# Minibinder design against a YciI family protein

The target is a YciI family protein from Acaricomes phytoseiuli.

Target sequence: MSFYAVEYSYSPSTAEPRANQRPEHLAWLQEHEKAGNLLASGRYATDSGALLIWKAQDESALRGLLDQDPYAHSQLIHALRIEEWLPTLGPFDSSGSA

Starting binder sequence: SIEEEIAALKAIMKQLDKQYAITSKAFRIVDAQLNKVEEQQRKNKDGPKEVREALKAQEKELAAQLNELLDEISGIRKAYREPQARVKALEALR

Predicted complex (target, then binder):
């Protein structure tokens, strides 16, 4: 299992449909948080994007999860950036040792 | 009968759809109010302490309401899955 930083970029032109589908988006995020797949999520204060911290087997598995986001299904994400993330501090699970 | 079971399941789904529409609308209203409070917090980050504390209290109340609505939305989504799958399976038998 690896950690990933995922950045969504939002266009101002999709602000209204994003607000309308935000309940579905957040419910999907909450489901993955409870499953241990999503570790953190936050929207940028300017509404220009969001930062999400994911745990997944690999990037291919992560992309499979991200495709299920209601925002992705409705094509409301202007750009997606994925970076493998090596946590140094914070409440992150490193159990997989041995 | 198959038709009677489908009708009963669709009635359950219709009730869940009504609950979802109400809860989703309430969520969007509270979410818009929270966005306005957060904007006021940014405009007042160096403002009087009393204003900053009042905005923080409003933020906390609206965030709590939003979390409750989100839990309800998630519950409705979960409750919808089994009837939906069952109707699909029964319709395939006709």
């Amino acid at each position: 299992m690896s950690f990933y930083a995922v950045e969504y970029s939002y266009s101002p032109s999709t602000a209204e449909p994003r607000a309308n589908q935000r309940p579905e988006h957040l419910a999907w995020l909450q489901e993955h948080e409870k499953a241990g797949n999503l570790l953190a999520s936050g929207r940028y204060a300017t509404d220009s994007g969001a930062l999400l911290i994911w745990k997944a087997q690999d990037e291919s598995a992560l992309r499979g999860l991200l495709d299920q986001d209601p925002y992705a299904h409705s094509q409301l994400i202007h750009a997606l950036r994925i970076e493998e993330w090596l946590p140094t501090l914070g409440p992150f699970d490193s159990s997989g040792s041995a | 009968s198959i038709e009677e079971e489908i009708a009963a399941l669709k009635a359950i789904m219709k009730q869940l759809d009504k609950q979802y529409a109400i809860t989703s609308k309430a969520f969007r209203i509270v979410d818009a109010q929270l966005n306005k409070v957060e904007e006021q917090q940014r405009k007042n980050k160096d403002g009087p302490k009393e204003v900053r504390e009042a905005l923080k209290a409003q933020e906390k109340e609206l965030a709590a309401q939003l979390n409750e609505l989100l839990d309800e939305i998630s519950g409705i989504r979960k409750a919808y899955r089994e009837p939906q799958a069952r109707v699909k399976a029964l319709e395939a038998l006709r």

All structures and binding outcomes here are computer predictions, not measurements.

## 1. N67Q, Y80R and K88R

These three replacements in the binder's second helix are predicted to stabilize the complex. N67 has no steady contact, whereas the longer Q67 hydrogen-bonds to target Q30. Positions 80 and 88 have no lasting target contact before or after, so the added reach at 67 is the likeliest explanation, though it is not isolated. This mutant becomes the current lead.

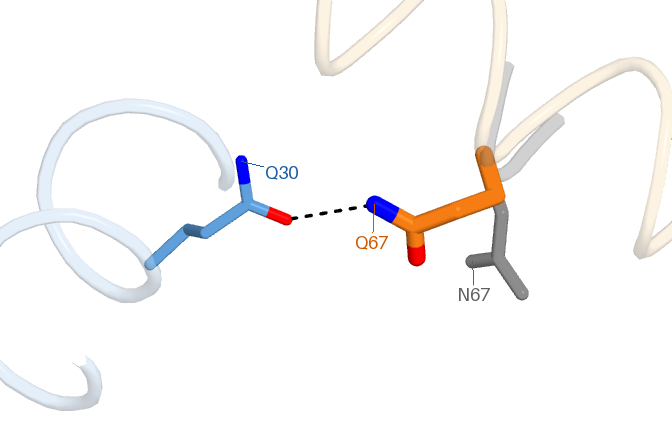
N67Q beside target Q30, with the old side chain in gray, the new one in orange and target residues in blue. The close-ups each come from a single predicted structure, whose polar contacts are dashed; the discussion ignores those that don't recur across predictions.

## 2. D31A and L70A

The predicted effect of this pair is strongly negative, and the binder cannot be placed reliably. In the current lead, D31 on the first helix forms a salt bridge with target R22, while L70 on the second rests against target L26, A27 and Q30. Alanine offers neither the charge nor the nonpolar bulk, and either loss could matter.

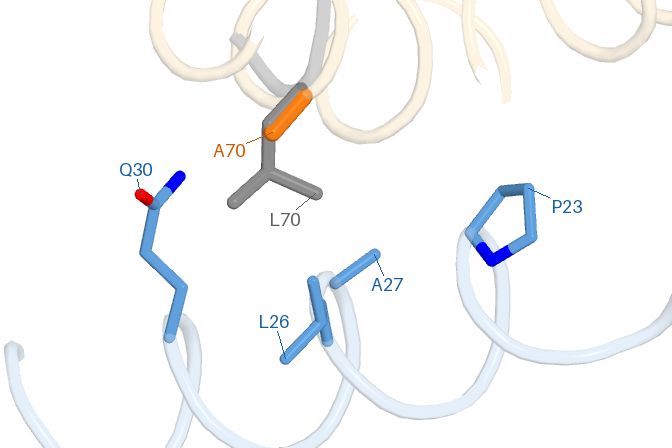
L70A, overlaid on the earlier design's pose, with target P23, L26, A27 and Q30.

## 3. Y20Q and S24N

The calculation disfavors these first-helix replacements. Y20 packs against and hydrogen-bonds to target E24, which Q20 only grazes. N24 hydrogen-bonds to that glutamate instead and leans on target P23, which S24 hardly reached. Binder R28 trades packing on P23 for bonds to target E16 and N20, and binder N35 loses its hydrogen bond to target R43. The new contacts apparently do not repay the losses.

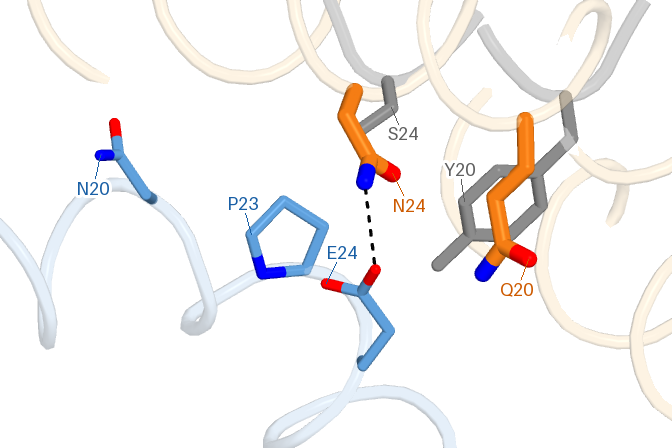
S24N and Y20Q with target N20, P23 and E24.

## 4. Y20Q and I73T

This combination is computed to be favorable and becomes the current lead. Q20 packs against target E24 without the tyrosine's hydrogen bond. On the second helix, I73 touched only target P23, while T73 also meets E24 and A27; a smaller, partly polar side chain may suit this mixed surface. Binder R28 again gains bonds to target E16 and N20, and binder N35 again releases target R43. Since mutant 3 shares those shifts and Y20Q, the difference points to gaining T73, keeping S24, or both.

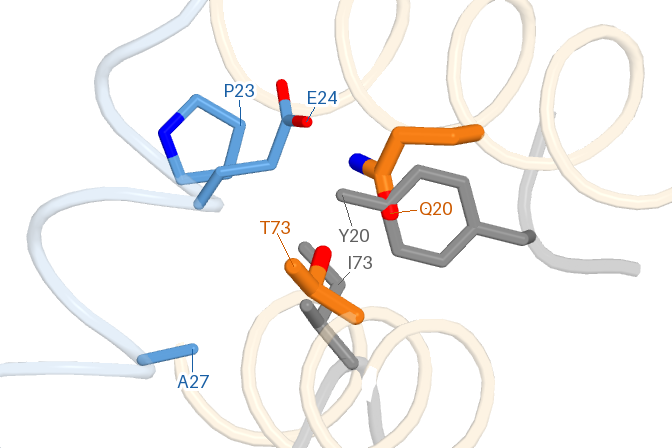
I73T and Y20Q with target P23, E24 and A27.

## 5. S24N and L70F

Together, these are predicted to destabilize the complex severely. N24 keeps the serine's hydrogen bond to the backbone of target N20 and adds contacts with P23 and E24. F70 covers target L26, A27 and Q30, where leucine lay on P23 and L26. However, binder F27 comes away from target R22 and L26, and binder Q67 loses its bond to target Q30. The bulky ring may be displacing its neighbors.

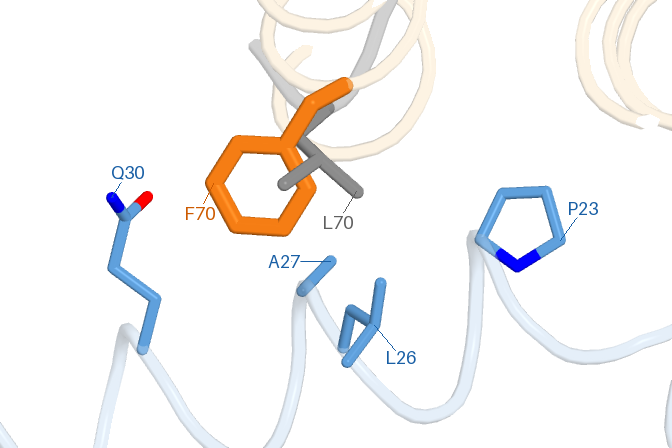
L70F with target P23, L26, A27 and Q30.

## 6. L70M and R77S

The predicted effect is negative for this second-helix pair. M70 stays on target L26 but exchanges P23 for Q30. R77 lies against target W28 and forms a salt bridge with target E31, and the short, neutral S77 does neither. That missing charge pair is a plausible cause, although methionine may contribute.

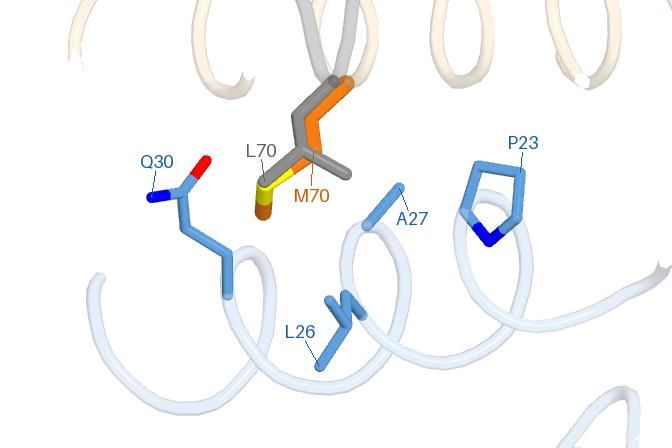
L70M with target P23, L26, A27 and Q30.

## 7. S24N and R28P

This mutant is disfavored by the calculation. N24 again adds contacts with target P23 and E24, but P28 gives up the arginine's salt bridge to target E16, packing on A19 and hydrogen bond to N20. Binder F27 also leaves target R22. Proline lacks a backbone NH and may additionally distort the first helix.

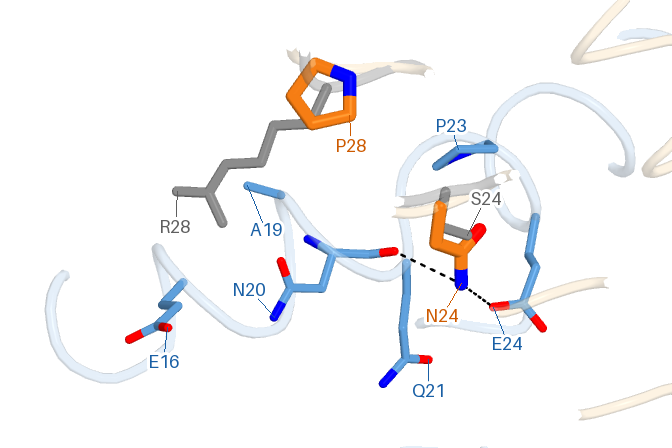
S24N and R28P with target E16, A19, N20, Q21, P23 and E24.

## 8. R28N and R77Y

Replacing both arginines is computed to be highly unfavorable. N28 only brushes target A19 and N20, and Y77 finds no steady partner. The salt bridges to target E16 and E31 disappear, along with packing on W28. Binder L70 gains contact with target A27, but that seems poor compensation for weakening the hold of both helices.

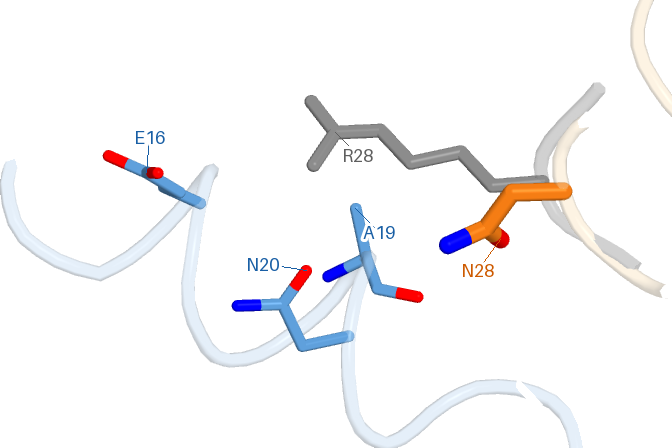
R28N with target E16, A19 and N20.

## 9. R28H and L70S

These replacements are predicted to destabilize the complex greatly, leaving no trustworthy binding mode. Histidine is shorter than R28 and mostly neutral, so it is unlikely to keep the salt bridge to target E16. Serine puts a small polar group where L70 covered the nonpolar target residues P23 and L26. The two effects cannot be separated.

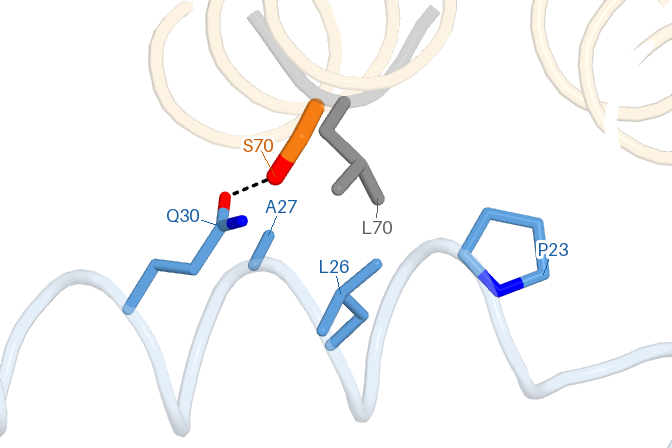
L70S with target P23, L26, A27 and Q30.

## 10. S24M, Q67L and R77K

The calculation strongly disfavors this triple mutant, and its placement is uncertain. Methionine and leucine side chains cannot reproduce the hydrogen bonds from S24 to the backbone of target N20 and from Q67 to target Q30. Lysine keeps the charge of R77, but lacks the flat guanidinium group that may suit target W28 and E31.

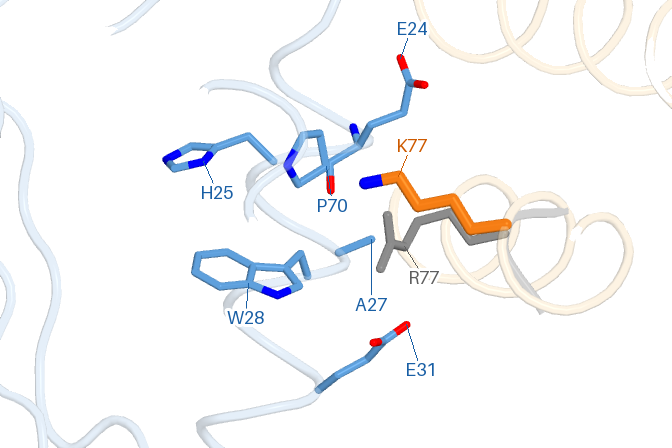
R77K, overlaid on the earlier design's pose, with target E24, H25, A27, W28, E31 and P70.

## 11. S24G and R77H

Here the predicted effect is negative. G24 loses the hydrogen bond to the backbone of target N20 and scarcely meets P23. H77 settles against target E24, abandoning the arginine's partners W28 and E31, while binder R28 slips off target A19. Beyond these losses, glycine may make the first helix less stable.

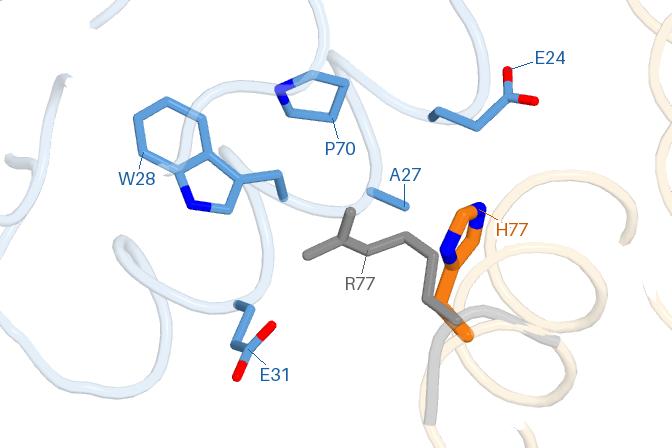
R77H with target E24, A27, W28, E31 and P70.

## 12. F27T and D31E

This first-helix pair is computed to be very unfavorable, with no dependable docked structure. F27 spreads across target R22, P23 and L26, a surface threonine is probably too small to cover. D31E preserves the charge that pairs with target R22 but lengthens the side chain. Losing the ring is the more obvious liability, though it is not tested alone.

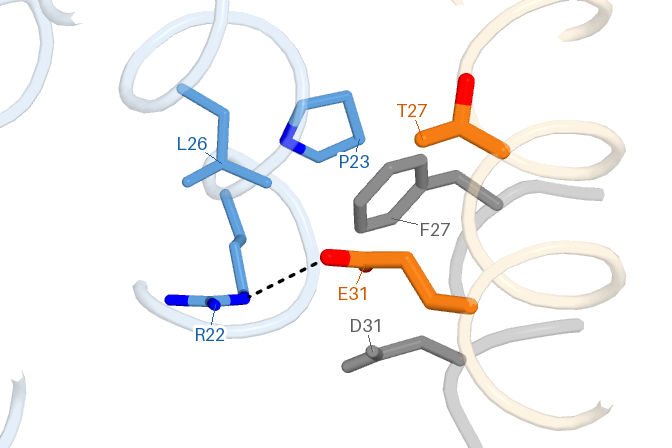
F27T and D31E with target R22, P23 and L26.

## 13. L70A and T73I

A large destabilization is predicted for this mutant. A70 makes only glancing contact with target L26, A27 and Q30, and I73 keeps target P23 and A27 but loses E24. The first helix is affected too: binder Q20, F27 and R28 lose their links to target E24, R22 and E16, respectively, although S24 and R28 gain hydrogen bonds. Shrinking position 70 may unsettle how the whole binder sits.

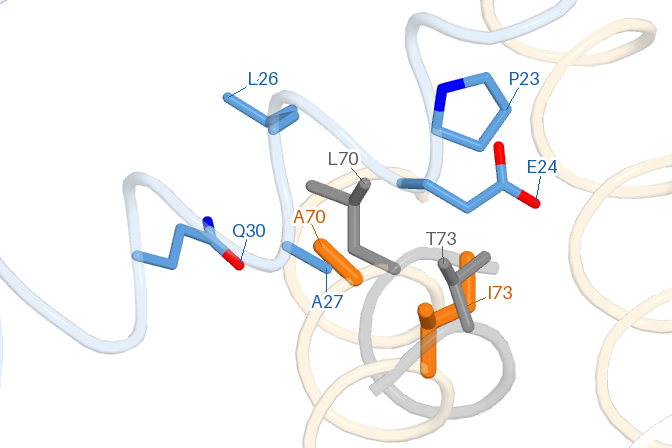
T73I and L70A with target P23, E24, L26, A27 and Q30.

## 14. Q20F and L70A

The effect is predicted to be sharply negative, and no convincing complex emerges. Phenylalanine puts a nonpolar ring where Q20 touched the charged target E24, and alanine strips away most of the side chain that covered target P23 and L26. L70A has now fared very poorly with three different partners, which makes it the likelier cause.

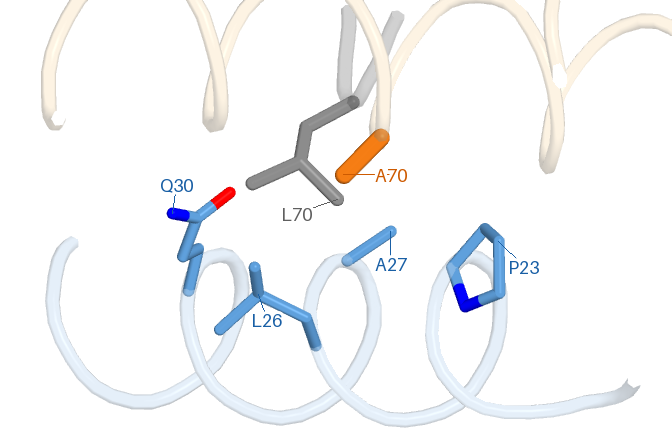
L70A with target P23, L26, A27 and Q30.

## 15. S24F, F27L and T73Q

This set is heavily disfavored by the calculation, and the binder's position is unresolved. All three original residues lie around target P23: S24 bonds to the backbone of target N20, F27 spans R22, P23 and L26, and T73 meets P23, E24 and A27. Larger side chains at 24 and 73 may crowd this region, while leucine at 27 offers less surface.

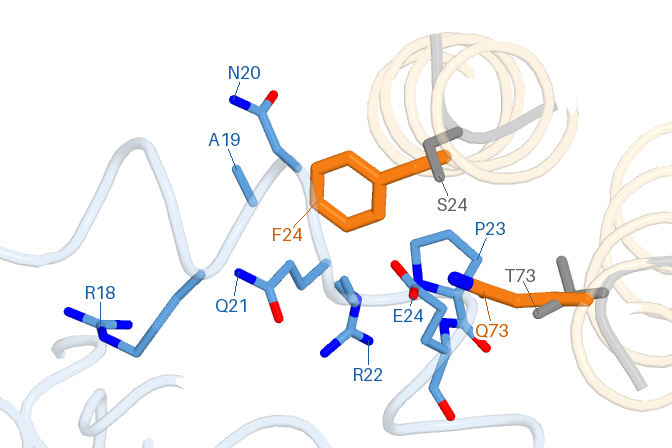
S24F and T73Q, overlaid on the earlier design's pose, with target residues R18 through E24.

## 16. Q67L, L70M and R77K

These second-helix replacements are computed to be strongly unfavorable and yield no reliable pose. L67 cannot keep the hydrogen bond to target Q30, M70 puts a more flexible chain where leucine met target P23 and L26, and K77 alters the group facing target W28 and E31. Mutant 10 also carries Q67L and R77K, casting suspicion on that pair without singling out either.

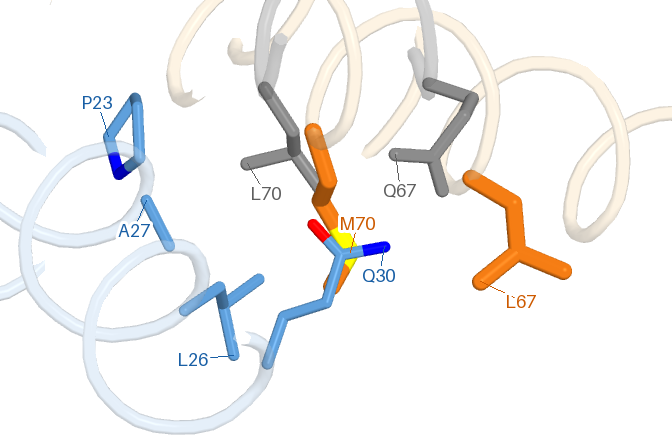
L70M and Q67L with target P23, L26, A27 and Q30.

## 17. E39A and L70I

The calculation favors this pair, which becomes the current lead. I70 packs against target L26, A27 and Q30, where leucine met P23 and L26. F70 reached the same residues in mutant 5, so the advantage may lie in doing so at leucine's size, without dislodging neighbors. Position 39, on the first helix, has no steady target contact in either form, but an indirect contribution remains possible.

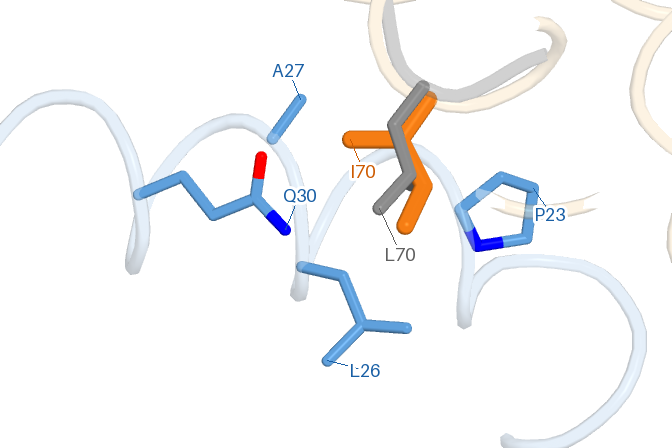
L70I with target P23, L26, A27 and Q30.

## 18. S24N, R28M and S74A

The predicted effect is about neutral, so the current lead stays. N24 turns the serine's now faint contacts into packing on target N20 and P23 and hydrogen bonds to E24 and the N20 backbone. M28 retains packing on target A19 and N20 but loses the arginine's bonds to E16 and N20. Position 74 only skims target A27 either way. Gains at 24 may offset losses at 28.

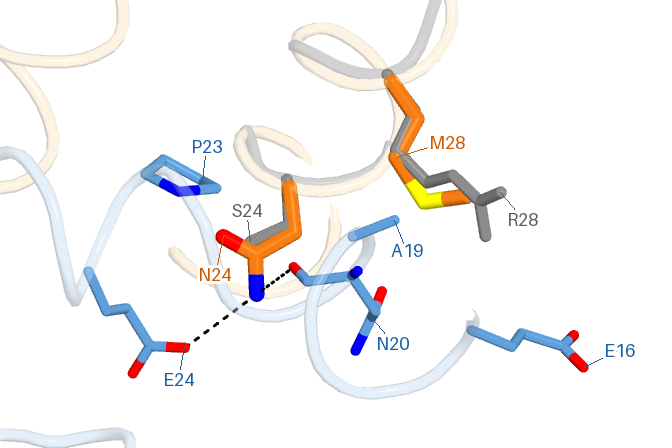
S24N and R28M with target E16, A19, N20, P23 and E24.

## What the predictions favor

Mutant 17 is the best design overall, carrying Y20Q, E39A, N67Q, L70I, I73T, Y80R and K88R. It is predicted to bind far better than the starting design, with a confidently modelled interface.

Final binder sequence: SIEEEIAALKAIMKQLDKQQAITSKAFRIVDAQLNKVEAQQRKNKDGPKEVREALKAQEKELAAQLQELIDETSGIRKARREPQARVRALEALR

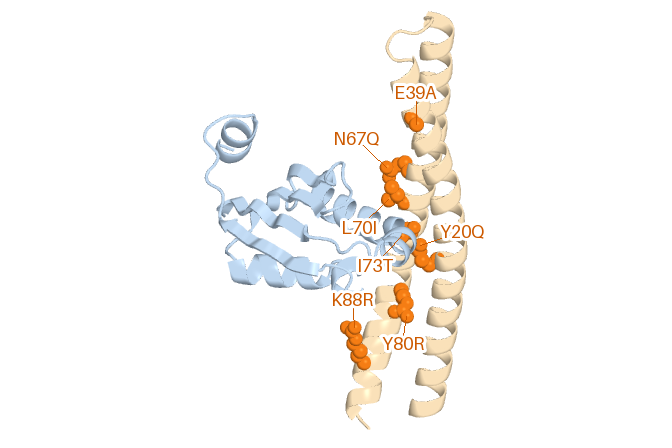
The final complex, with the target in pale blue, the binder in pale orange and side chains that differ from the start as orange spheres.

The predictions favor a nonpolar center over target P23, L26 and A27. The binder supplies it with an aromatic ring at 27 and a branched, medium-sized side chain at 70, preferably isoleucine. Small, partly polar T73 lies alongside, and Q20 rests on target E24.

Long polar side chains suit the edges. Binder Q67 hydrogen-bonds to target Q30, R77 and R81 pair with target E31, and R28 reaches target E16, A19 and N20. Methionine at 28 is tolerated in combination with S24N and S74A. The early salt bridge from binder D31 to target R22 is not among the final contacts.

The calculations argue against very small or aromatic residues at binder position 70, shrinking F27, bulky nonpolar residues at 24, proline at 28, and replacing Q67 or R77. Every mutant combines replacements, so these preferences are inferred from patterns across them.